# Interface changes in an antibody against ribonuclease P protein component 1

The target was ribonuclease P protein component 1 from Halobacteriales, a subunit of the enzyme that trims precursor tRNAs. Its binding site was an acidic surface formed by the strand from Gly70 to Ala76 (numbered as below), neighbouring strands and a helix near the N-terminus.

Target sequence: MTMALTPETLTRHELVGLDVRVVAASNPEVIDLDGRVVSETTRTLGIEHDGRVSHVPKDCATFEWTLPSGEVVETAGETLIARPARRTEQKGDSKWE

Starting antibody Fv: VH: EVQLLESGGGLVQPGGSLRLSCAASGFTLSSRVMSWVRQAPGKGLEWVSAIAGRGGYTYYADSVKGRFTISRDNSKNTLYLQMNSLRAEDTAVYYCVKERVTIDGGKVHLKHSWGRGTTVTVSS VL: QSVLTQPPSVSEAPGQRVTIACSGSSSNIDDLLVSWYQQLPGKAPTLLIYYNNKRPSGVSDRFSGSKSGTSASLAISGLQSEDEADYYCAAQPEDTIIPVFGGGTKVTVL

A model of the two together, with the target as the first chain:
């Protein structure tokens, strides 16, 4: 089921459970927010930090991911919008793929 | 412009200690992957240590484990290598190396930046 | 003890193509990510190839990498005098950031 989590697979991988930091954003209040992803929608990441969850829009932010391998990867958040394969493959059919 | 400037090398007796520094400019050290790679005189490259991630996960070559400690000070934007119980075989030029991995346009881009190195000589 | 074996030296005339092999003596290199580094005389190394065959921005397309089975290869086409340097392969599993370096190959331009 789960492909290996590498820089090459990150944008197609499930993001829930990963360590993340917001390195740039149009909303300055979320810059340097770091924590763990606890929820994901098409357009947002729910990031848990200090016992709270902040919902950060993907399309206005740049994220830094720390992978289990130790690799650290920067992604423009718009590359994470509409992750159709992994997000929509919860055993449901999609006629849009 | 990304720059890495190593310092702290020198001549030291076996059993001694040195702390190497790598001052970074042009980027924030933060949680990025940073490494030390060494090269003994006339020899090839040997990976020594790395630090990565917000939590500062550390990695060491077996040859230095227990004797060397990698660390960083984000307020000074500086990477360190504390070297204890030095041996003659630790004699080398030590390079500070930055790795940056980005995803842009759906493609992975990887870059390294290397400092110019600092020389450690362990000799009686 | 090096897991990766490279020829100690190769040489060729200007304008020609030179190939440097990198092989694992006891492991299948096919499962590893291979990178290549250039070290000009008196200089720090620089990255030429990552992920087997990809070039960082700014690296000439005269440099190409490939990997097959138990061996990886760096090719330098249109050999120029400024290509005279030491070249190192390195390999790592996908699940770690820790590389192992080959012993290096000196390229001489005749």
């Amino acid at each position: 089921m789960t492909m290996a989590l590498t820089p090459e697979t990150l944008t197609r991988h499930e993001l829930v459970g990963l360590d993340v930091r917001v390195v740039a954003a149009s909303n300055p209040e979320v810059i340097d927010l770091d924590g763990r992803v606890v929820s994901e929608t098409t357009r947002t990441l729910g990031i848990e930090h200090d016992g709270r969850v902040s919902h950060v829009p993907k399309d206005c932010a740049t994220f830094e991911w720390t992978l289990p391998s130790g690799e650290v990867v920067e992604t423009a958040g718009e590359t994470l919008i509409a992750r159709p394969a992994r997000r929509t493959e919860q055993k449901g059919d999609s006629k849009w793929e | 412009e990304v720059q890495l400037l190593e310092s702290g090398g020198g001549l030291v007796q076996p059993g001694g200690s040195l702390r190497l520094s790598c001052a970074a400019s042009g980027f924030t050290l933060s949680s990025r992957v940073m490494s030390w790679v060494r090269q003994a005189p006339g020899k090839g490259l040997e990976w020594v240590s790395a630090i990565a991630g917000r939590g500062g996960y550390t990695y060491y070559a077996d040859s230095v484990k227990g004797r060397f400690t990698i660390s960083r000070d984000n307020s000074k934007n500086t990477l360190y290598l504390q070297m204890n119980s030095l041996r003659a075989e630790d004699t080398a030029v030590y390079y500070c190396v930055k790795e940056r991995v980005t995803i842009d346009g759906g493609k992975v881009h990887l870059k390294h930046s290397w400092g110019r190195g600092t020389t450690v000589t362990v000799s009686s | 003890q090096s897991v990766l074996t490279q020829p100690p030296s190769v040489s060729e005339a200007p304008g020609q193509r030179v190939t440097i092999a990198c092989s694992g003596s006891s492991s299948n290199i096919d499962d590893l990510l291979v990178s290549w580094y250039q070290q000009l005389p008196g200089k720090a190394p620089t990255l030429l190839i990552y992920y087997n065959n990809k070039r960082p921005s700014g690296v000439s397309d005269r440099f190409s990498g490939s990997k097959s089975g138990t061996s990886a290869s760096l090719a330098i086409s249109g050999l120029q005098s400024e290509d005279e340097a030491d070249y190192y392969c390195a390999a790592q599993p996908e699940d770690t950031i820790i590389p192992v370096f080959g012993g290096g190959t000196k390229v001489t331009v005749l």

All structures and outcomes described here were computed and remain unverified by measurement. Residues are numbered sequentially along each chain, not by an antibody scheme.

Initially, heavy-chain Val101 and Ile103 in CDR-H3 hydrogen-bonded to the backbone of target Glu74, while their side chains lay between that strand and the helix. Each variant was made from the current lead, the best design up to that point.

## Heavy-chain Arg32Tyr

With Arg32Tyr in CDR-H1, predicted binding became much worse. The arginine had formed a salt bridge with target Glu74, whereas tyrosine only brushed target Val72. Heavy-chain Arg100 gained a bridge to target Glu64, but this apparently did not offset losing a positive charge beside an acidic surface.

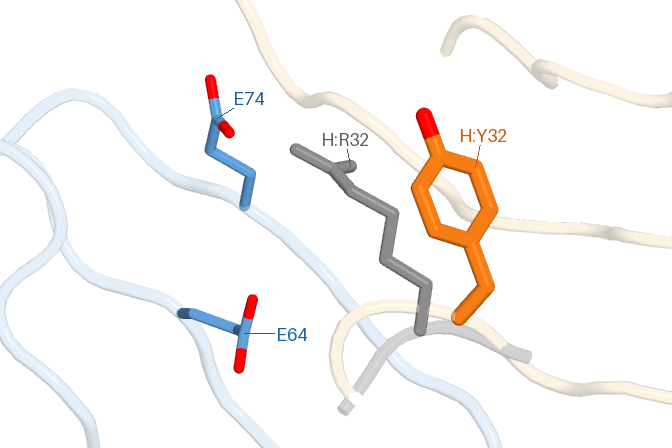
Heavy-chain Arg32Tyr near target Glu64 and Glu74, with the old side chain gray, the new one orange and target residues blue. The close-ups each come from a single predicted structure, whose polar contacts are dashed; the discussion ignores those that don't recur across predictions.

## Heavy-chain Tyr57Arg and light-chain Ile97Val

In this variant, the modelled bond with the target was far weaker than in the current lead. In CDR-H2, position 57 traded packing on target Thr66 for a hydrogen bond to the backbone of Pro68. The smaller valine in CDR-L3 still met target Gly70 and Glu71, but light-chain Glu94 left target Thr6. Neither change could be singled out.

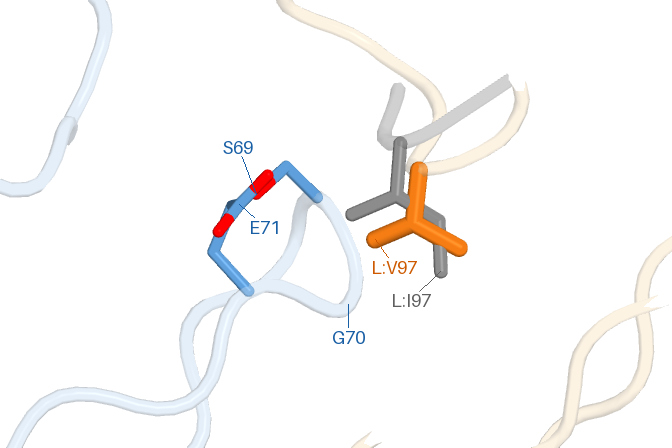
Light-chain Ile97Val near target Ser69, Gly70 and Glu71.

## Heavy-chain Gly53Phe and Arg54His

These CDR-H2 changes were evaluated together, and the prediction was strongly unfavorable. No reliable complex emerged. Gly53 had lain close to target Thr66 and Val72, perhaps leaving no room for a ring, and histidine would poorly replace the salt bridge from Arg54 to target Asp34.

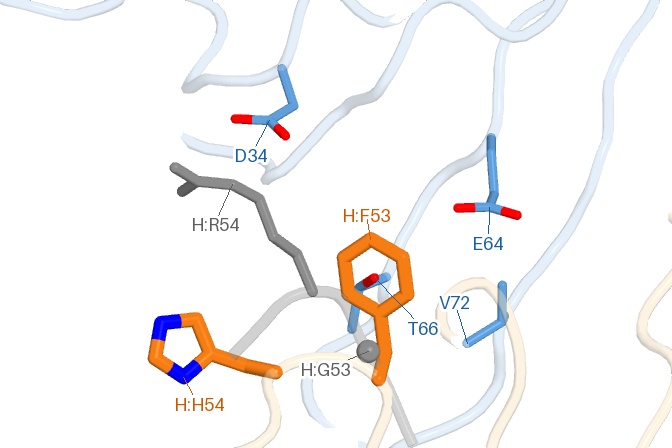
Heavy-chain Gly53Phe and Arg54His, laid onto the earlier pose, near target Asp34, Glu64, Thr66 and Val72.

## Heavy-chain Arg54Gln and light-chain Glu94Pro, Asp95His and Ile97Pro

Carrying these changes, the antibody was predicted to bind far worse than the current lead. Its position on the target became uncertain. Neutral glutamine could not retain the salt bridge to target Asp34, and the other changes may have distorted CDR-L3, which had contacted target Thr6, Gly70 and Glu71.

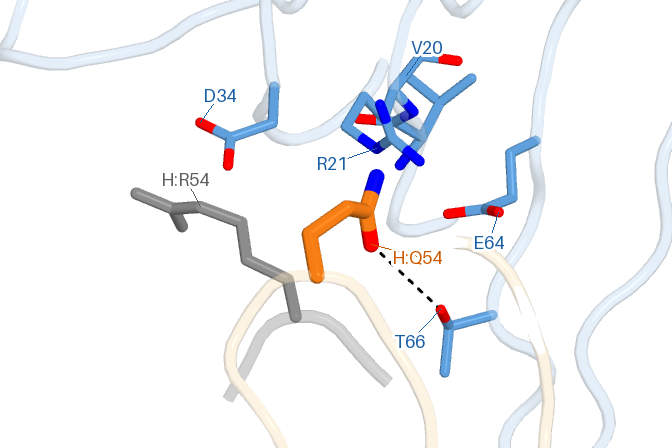
Heavy-chain Arg54Gln near target Val20, Arg21, Asp34, Glu64 and Thr66.

## Heavy-chain Ser31Asp and Gly53Tyr

With Ser31Asp and Gly53Tyr, expected binding fell sharply. The model found no dependable arrangement. Ser31 had hydrogen-bonded to target Glu64, which aspartate would tend to repel, and a ring at position 53 may again have been too bulky.

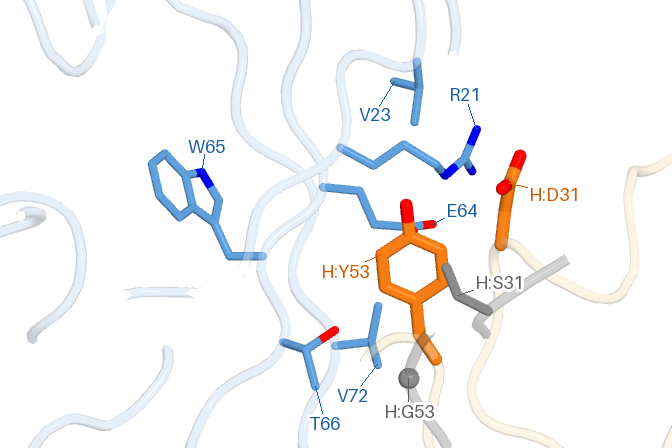
Heavy-chain Ser31Asp and Gly53Tyr, laid onto the earlier pose, near target Arg21, Glu64, Thr66 and Val72.

## Heavy-chain Gly55Arg

In the Gly55Arg variant, the predicted bond was stronger than in the current lead. Glycine had made no lasting contact, whereas arginine reached from CDR-H2 to form a salt bridge with target Asp19. This added charge pair probably explained the gain, and the variant became the lead.

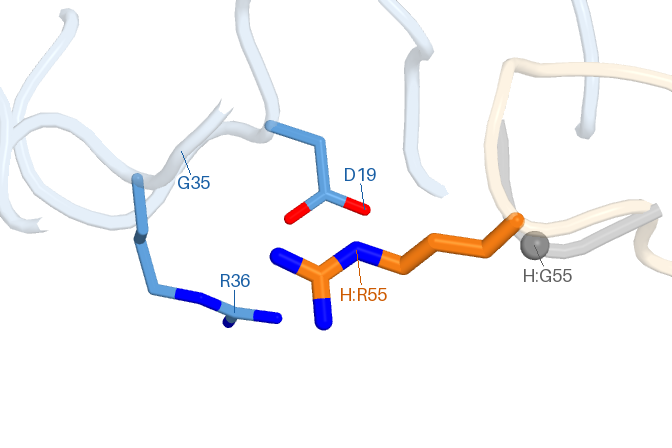
Heavy-chain Gly55Arg near target Asp19, Gly35 and Arg36.

## Heavy-chain Tyr57Ile, Glu99Lys, Val101Ile and Val108Ile

When these changes were evaluated, the computed effect was favorable. In CDR-H3, Glu99 had sat near the like charge of target Glu71, and lysine replaced that repulsion with a salt bridge. Ile101 retained packing on target Pro7 and Val73, and Ile108 on Pro7 and Glu8. Position 57 lost its contacts with target Asp19 and Thr66.

Elsewhere, heavy-chain Ile103 gained a backbone hydrogen bond to target Ala76, and light-chain Gln92 bonded to target Glu71. The charge reversal was a plausible contributor but was not isolated. All four changes were carried forward.

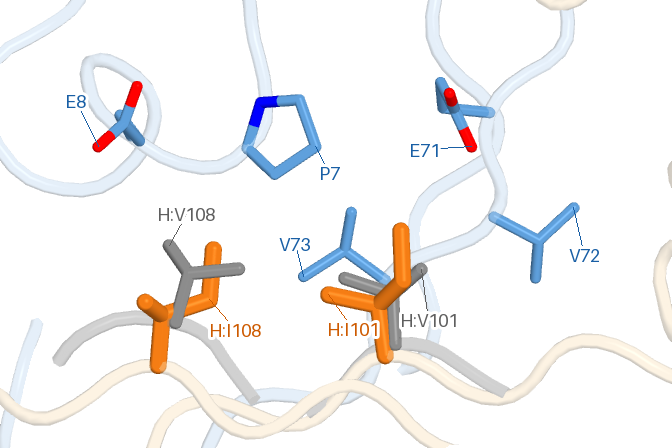
Heavy-chain Val101Ile and Val108Ile near target Pro7, Glu8, Glu71, Val72 and Val73.

## Heavy-chain Gly53Pro, Ile101Thr and Ile103Tyr and light-chain Tyr51Arg

With this set, the antibody was expected to bind much worse than the current lead. No credible complex was obtained. Threonine brought polarity to the patch at target Pro7 and Val73, and tyrosine added bulk near target Thr11 and Thr75. The light-chain ring that had rested on target Pro7 and Glu8 was also removed, while proline may have strained CDR-H2.

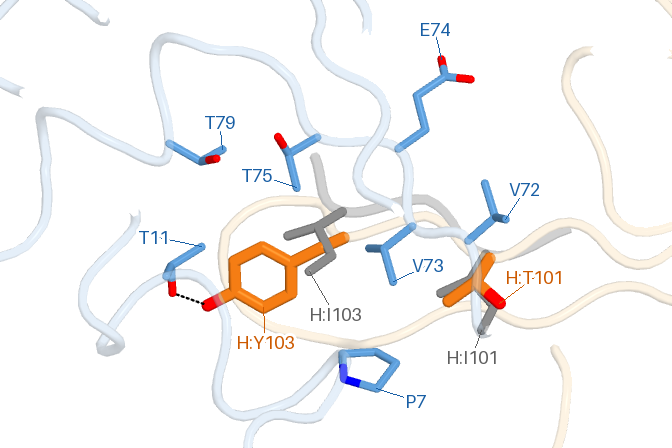
Heavy-chain Ile101Thr and Ile103Tyr near target Pro7, Thr11, Val73, Glu74 and Thr75.

## Heavy-chain Ser31Ala, Asp104Glu and Gly105His and light-chain Ile97Leu

With these changes, predicted binding became worse. Alanine could not hydrogen-bond to target Glu64. Leucine still met target Glu71 but lost the packing on Gly70 and the backbone bond to Ser69. Positions 104 and 105 made little contact, so the losses at 31 and 97 seemed likelier causes.

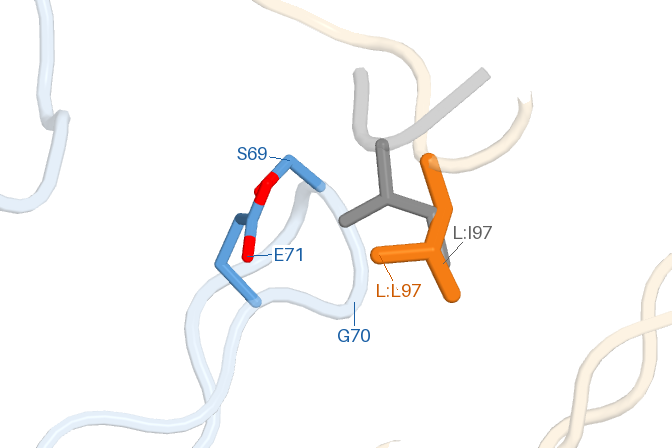
Light-chain Ile97Leu near target Ser69, Gly70 and Glu71.

## Heavy-chain Leu29Val and light-chain Glu94Pro

In this variant, the computed bond was stronger than in the current lead. Position 29 made no steady contact before or after, and proline only grazed target Thr6, where glutamate had packed. The new contacts arose elsewhere: heavy-chain Ser31 bonded to target Arg21, heavy-chain Asp104 packed on target Ala76, and light-chain Lys54 formed a salt bridge with target Glu8. The benefit may therefore have been indirect. Both changes were kept.

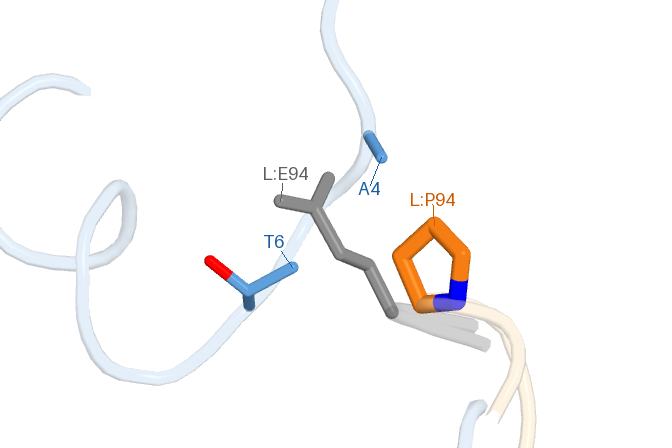
Light-chain Glu94Pro near target Ala4 and Thr6.

## Heavy-chain Ile101Lys and Ile108Lys

The paired lysines were assessed, and the prediction was strongly unfavorable. The antibody could not be placed reliably. Both isoleucines had covered target Pro7, so charged groups probably suited this nonpolar patch poorly, despite the acidic surroundings.

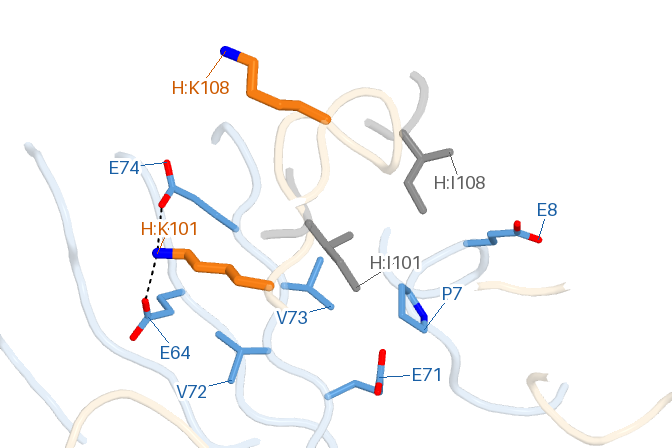
Heavy-chain Ile101Lys and Ile108Lys near target Pro7, Glu8, Val73 and Glu74.

## Heavy-chain Gly105Ser and Lys107Glu and light-chain Leu32Val and Pro94Tyr

Carrying these changes, the antibody was predicted to bind about as well as the current lead. Tyrosine packed on target Thr6, while the other three positions stayed peripheral, which may explain the tolerance. The lead was unchanged.

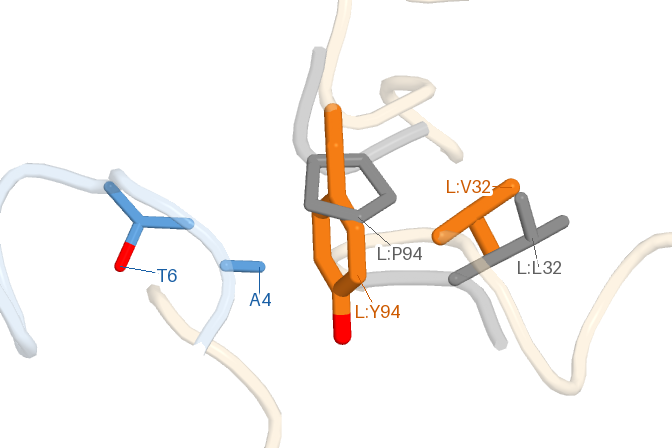
Light-chain Pro94Tyr and Leu32Val, shown with target Ala4 and Thr6.

## Heavy-chain Arg32Ala and Lys107Gln and light-chain Thr96Ser and Ile97Val

With this combination, modelled binding declined. Arg32 had only skimmed target Val72 in the current lead, and positions 96 and 107 contributed little contact. Valine lost the backbone bond to target Ser69, and CDR-H3 lost some packing on target Pro7, Glu74 and Ala76. Removing two positive charges may also have mattered.

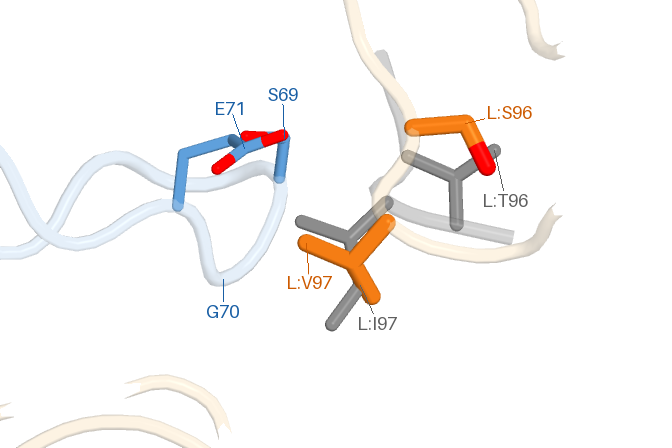
Light-chain Ile97Val and Thr96Ser near target Ser69, Gly70 and Glu71.

## Light-chain Ile97Gly

In the Ile97Gly variant, the predicted bond was far weaker than in the current lead. Glycine lost both the packing on target Gly70 and Glu71 and the backbone bond to Ser69. Light-chain Lys54 and Gln92 also lost their polar contacts, suggesting that isoleucine helped seat the light chain.

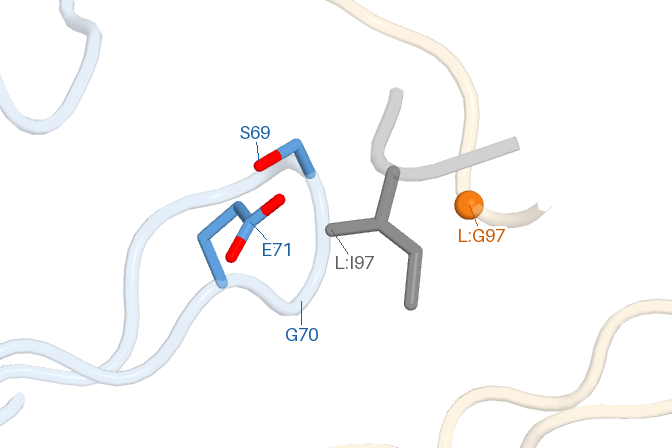
Light-chain Ile97Gly near target Ser69, Gly70 and Glu71.

## Heavy-chain Arg55Gly, Ile101Val and Ile108Val and light-chain Pro94Glu

These reversions were evaluated together, and the computed effect was strongly unfavorable. The valines preserved the packing on target Pro7, but Glu94 made no steady contact and the salt bridge to target Asp19 disappeared. Heavy-chain Ser31 also lost its bonds to target Arg21 and Glu64. The result was consistent with the earlier gain from Arg55.

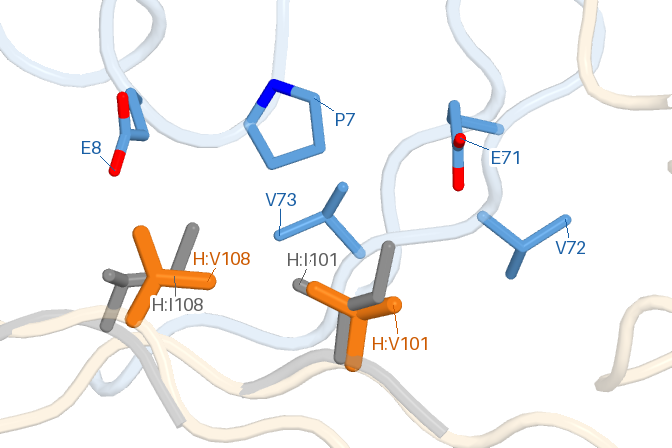
Heavy-chain Ile101Val and Ile108Val near target Pro7, Glu8 and Val73.

## Heavy-chain Ile101Pro and light-chain Thr96Tyr

Carrying this pair, the antibody was expected to bind far worse than the current lead. No convincing complex formed. Proline lacks an amide hydrogen and may have disrupted backbone pairing with target Glu74, although crowding by tyrosine near target Ser69 could not be excluded.

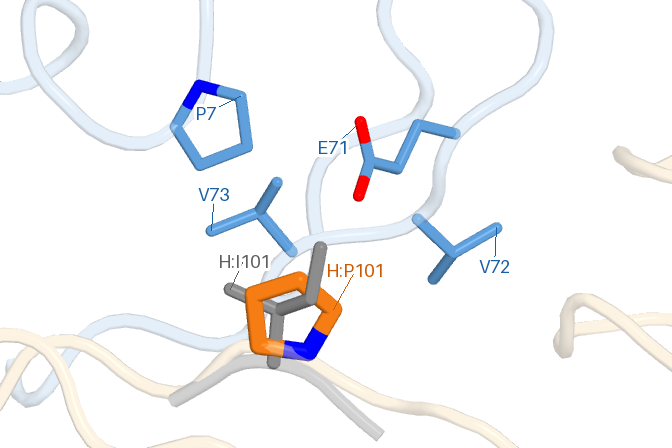
Heavy-chain Ile101Pro near target Pro7, Glu71, Val72 and Val73.

## The resulting design and the target's preferences

The best design combined heavy-chain Leu29Val, Gly55Arg, Tyr57Ile, Glu99Lys, Val101Ile and Val108Ile with light-chain Glu94Pro. Its interface was modelled with confidence, and its predicted binding was far better than at the start.

Final sequence: VH: EVQLLESGGGLVQPGGSLRLSCAASGFTVSSRVMSWVRQAPGKGLEWVSAIAGRRGITYYADSVKGRFTISRDNSKNTLYLQMNSLRAEDTAVYYCVKKRITIDGGKIHLKHSWGRGTTVTVSS VL: QSVLTQPPSVSEAPGQRVTIACSGSSSNIDDLLVSWYQQLPGKAPTLLIYYNNKRPSGVSDRFSGSKSGTSASLAISGLQSEDEADYYCAAQPPDTIIPVFGGGTKVTVL

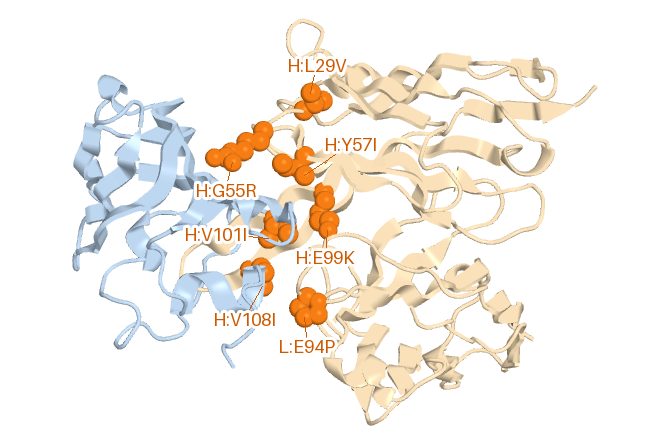
The final complex, with the target pale blue, the antibody pale orange and altered side chains as orange spheres.

The predictions favored a CDR-H3 paired with the backbone of target Glu74 and Ala76, with branched nonpolar side chains at heavy-chain 101, 103 and 108 covering target Pro7, Thr11 and Val73. Around this core they favored positive charges: heavy-chain Arg54, Arg55, Lys99 and Arg100 met target Asp34, Asp19, Glu71 and Glu74, respectively. They also favored retaining heavy-chain Ser31 and Arg32, light-chain Tyr51 against the target helix, and light-chain Ile97 against target Gly70 and Glu71.

The modelled results argued against replacing heavy-chain Gly53, placing polar residues or proline in the CDR-H3 core, and shrinking light-chain Ile97. Only heavy-chain Arg32Tyr and Gly55Arg and light-chain Ile97Gly were tested alone, so the other preferences were inferred from contacts and combined changes.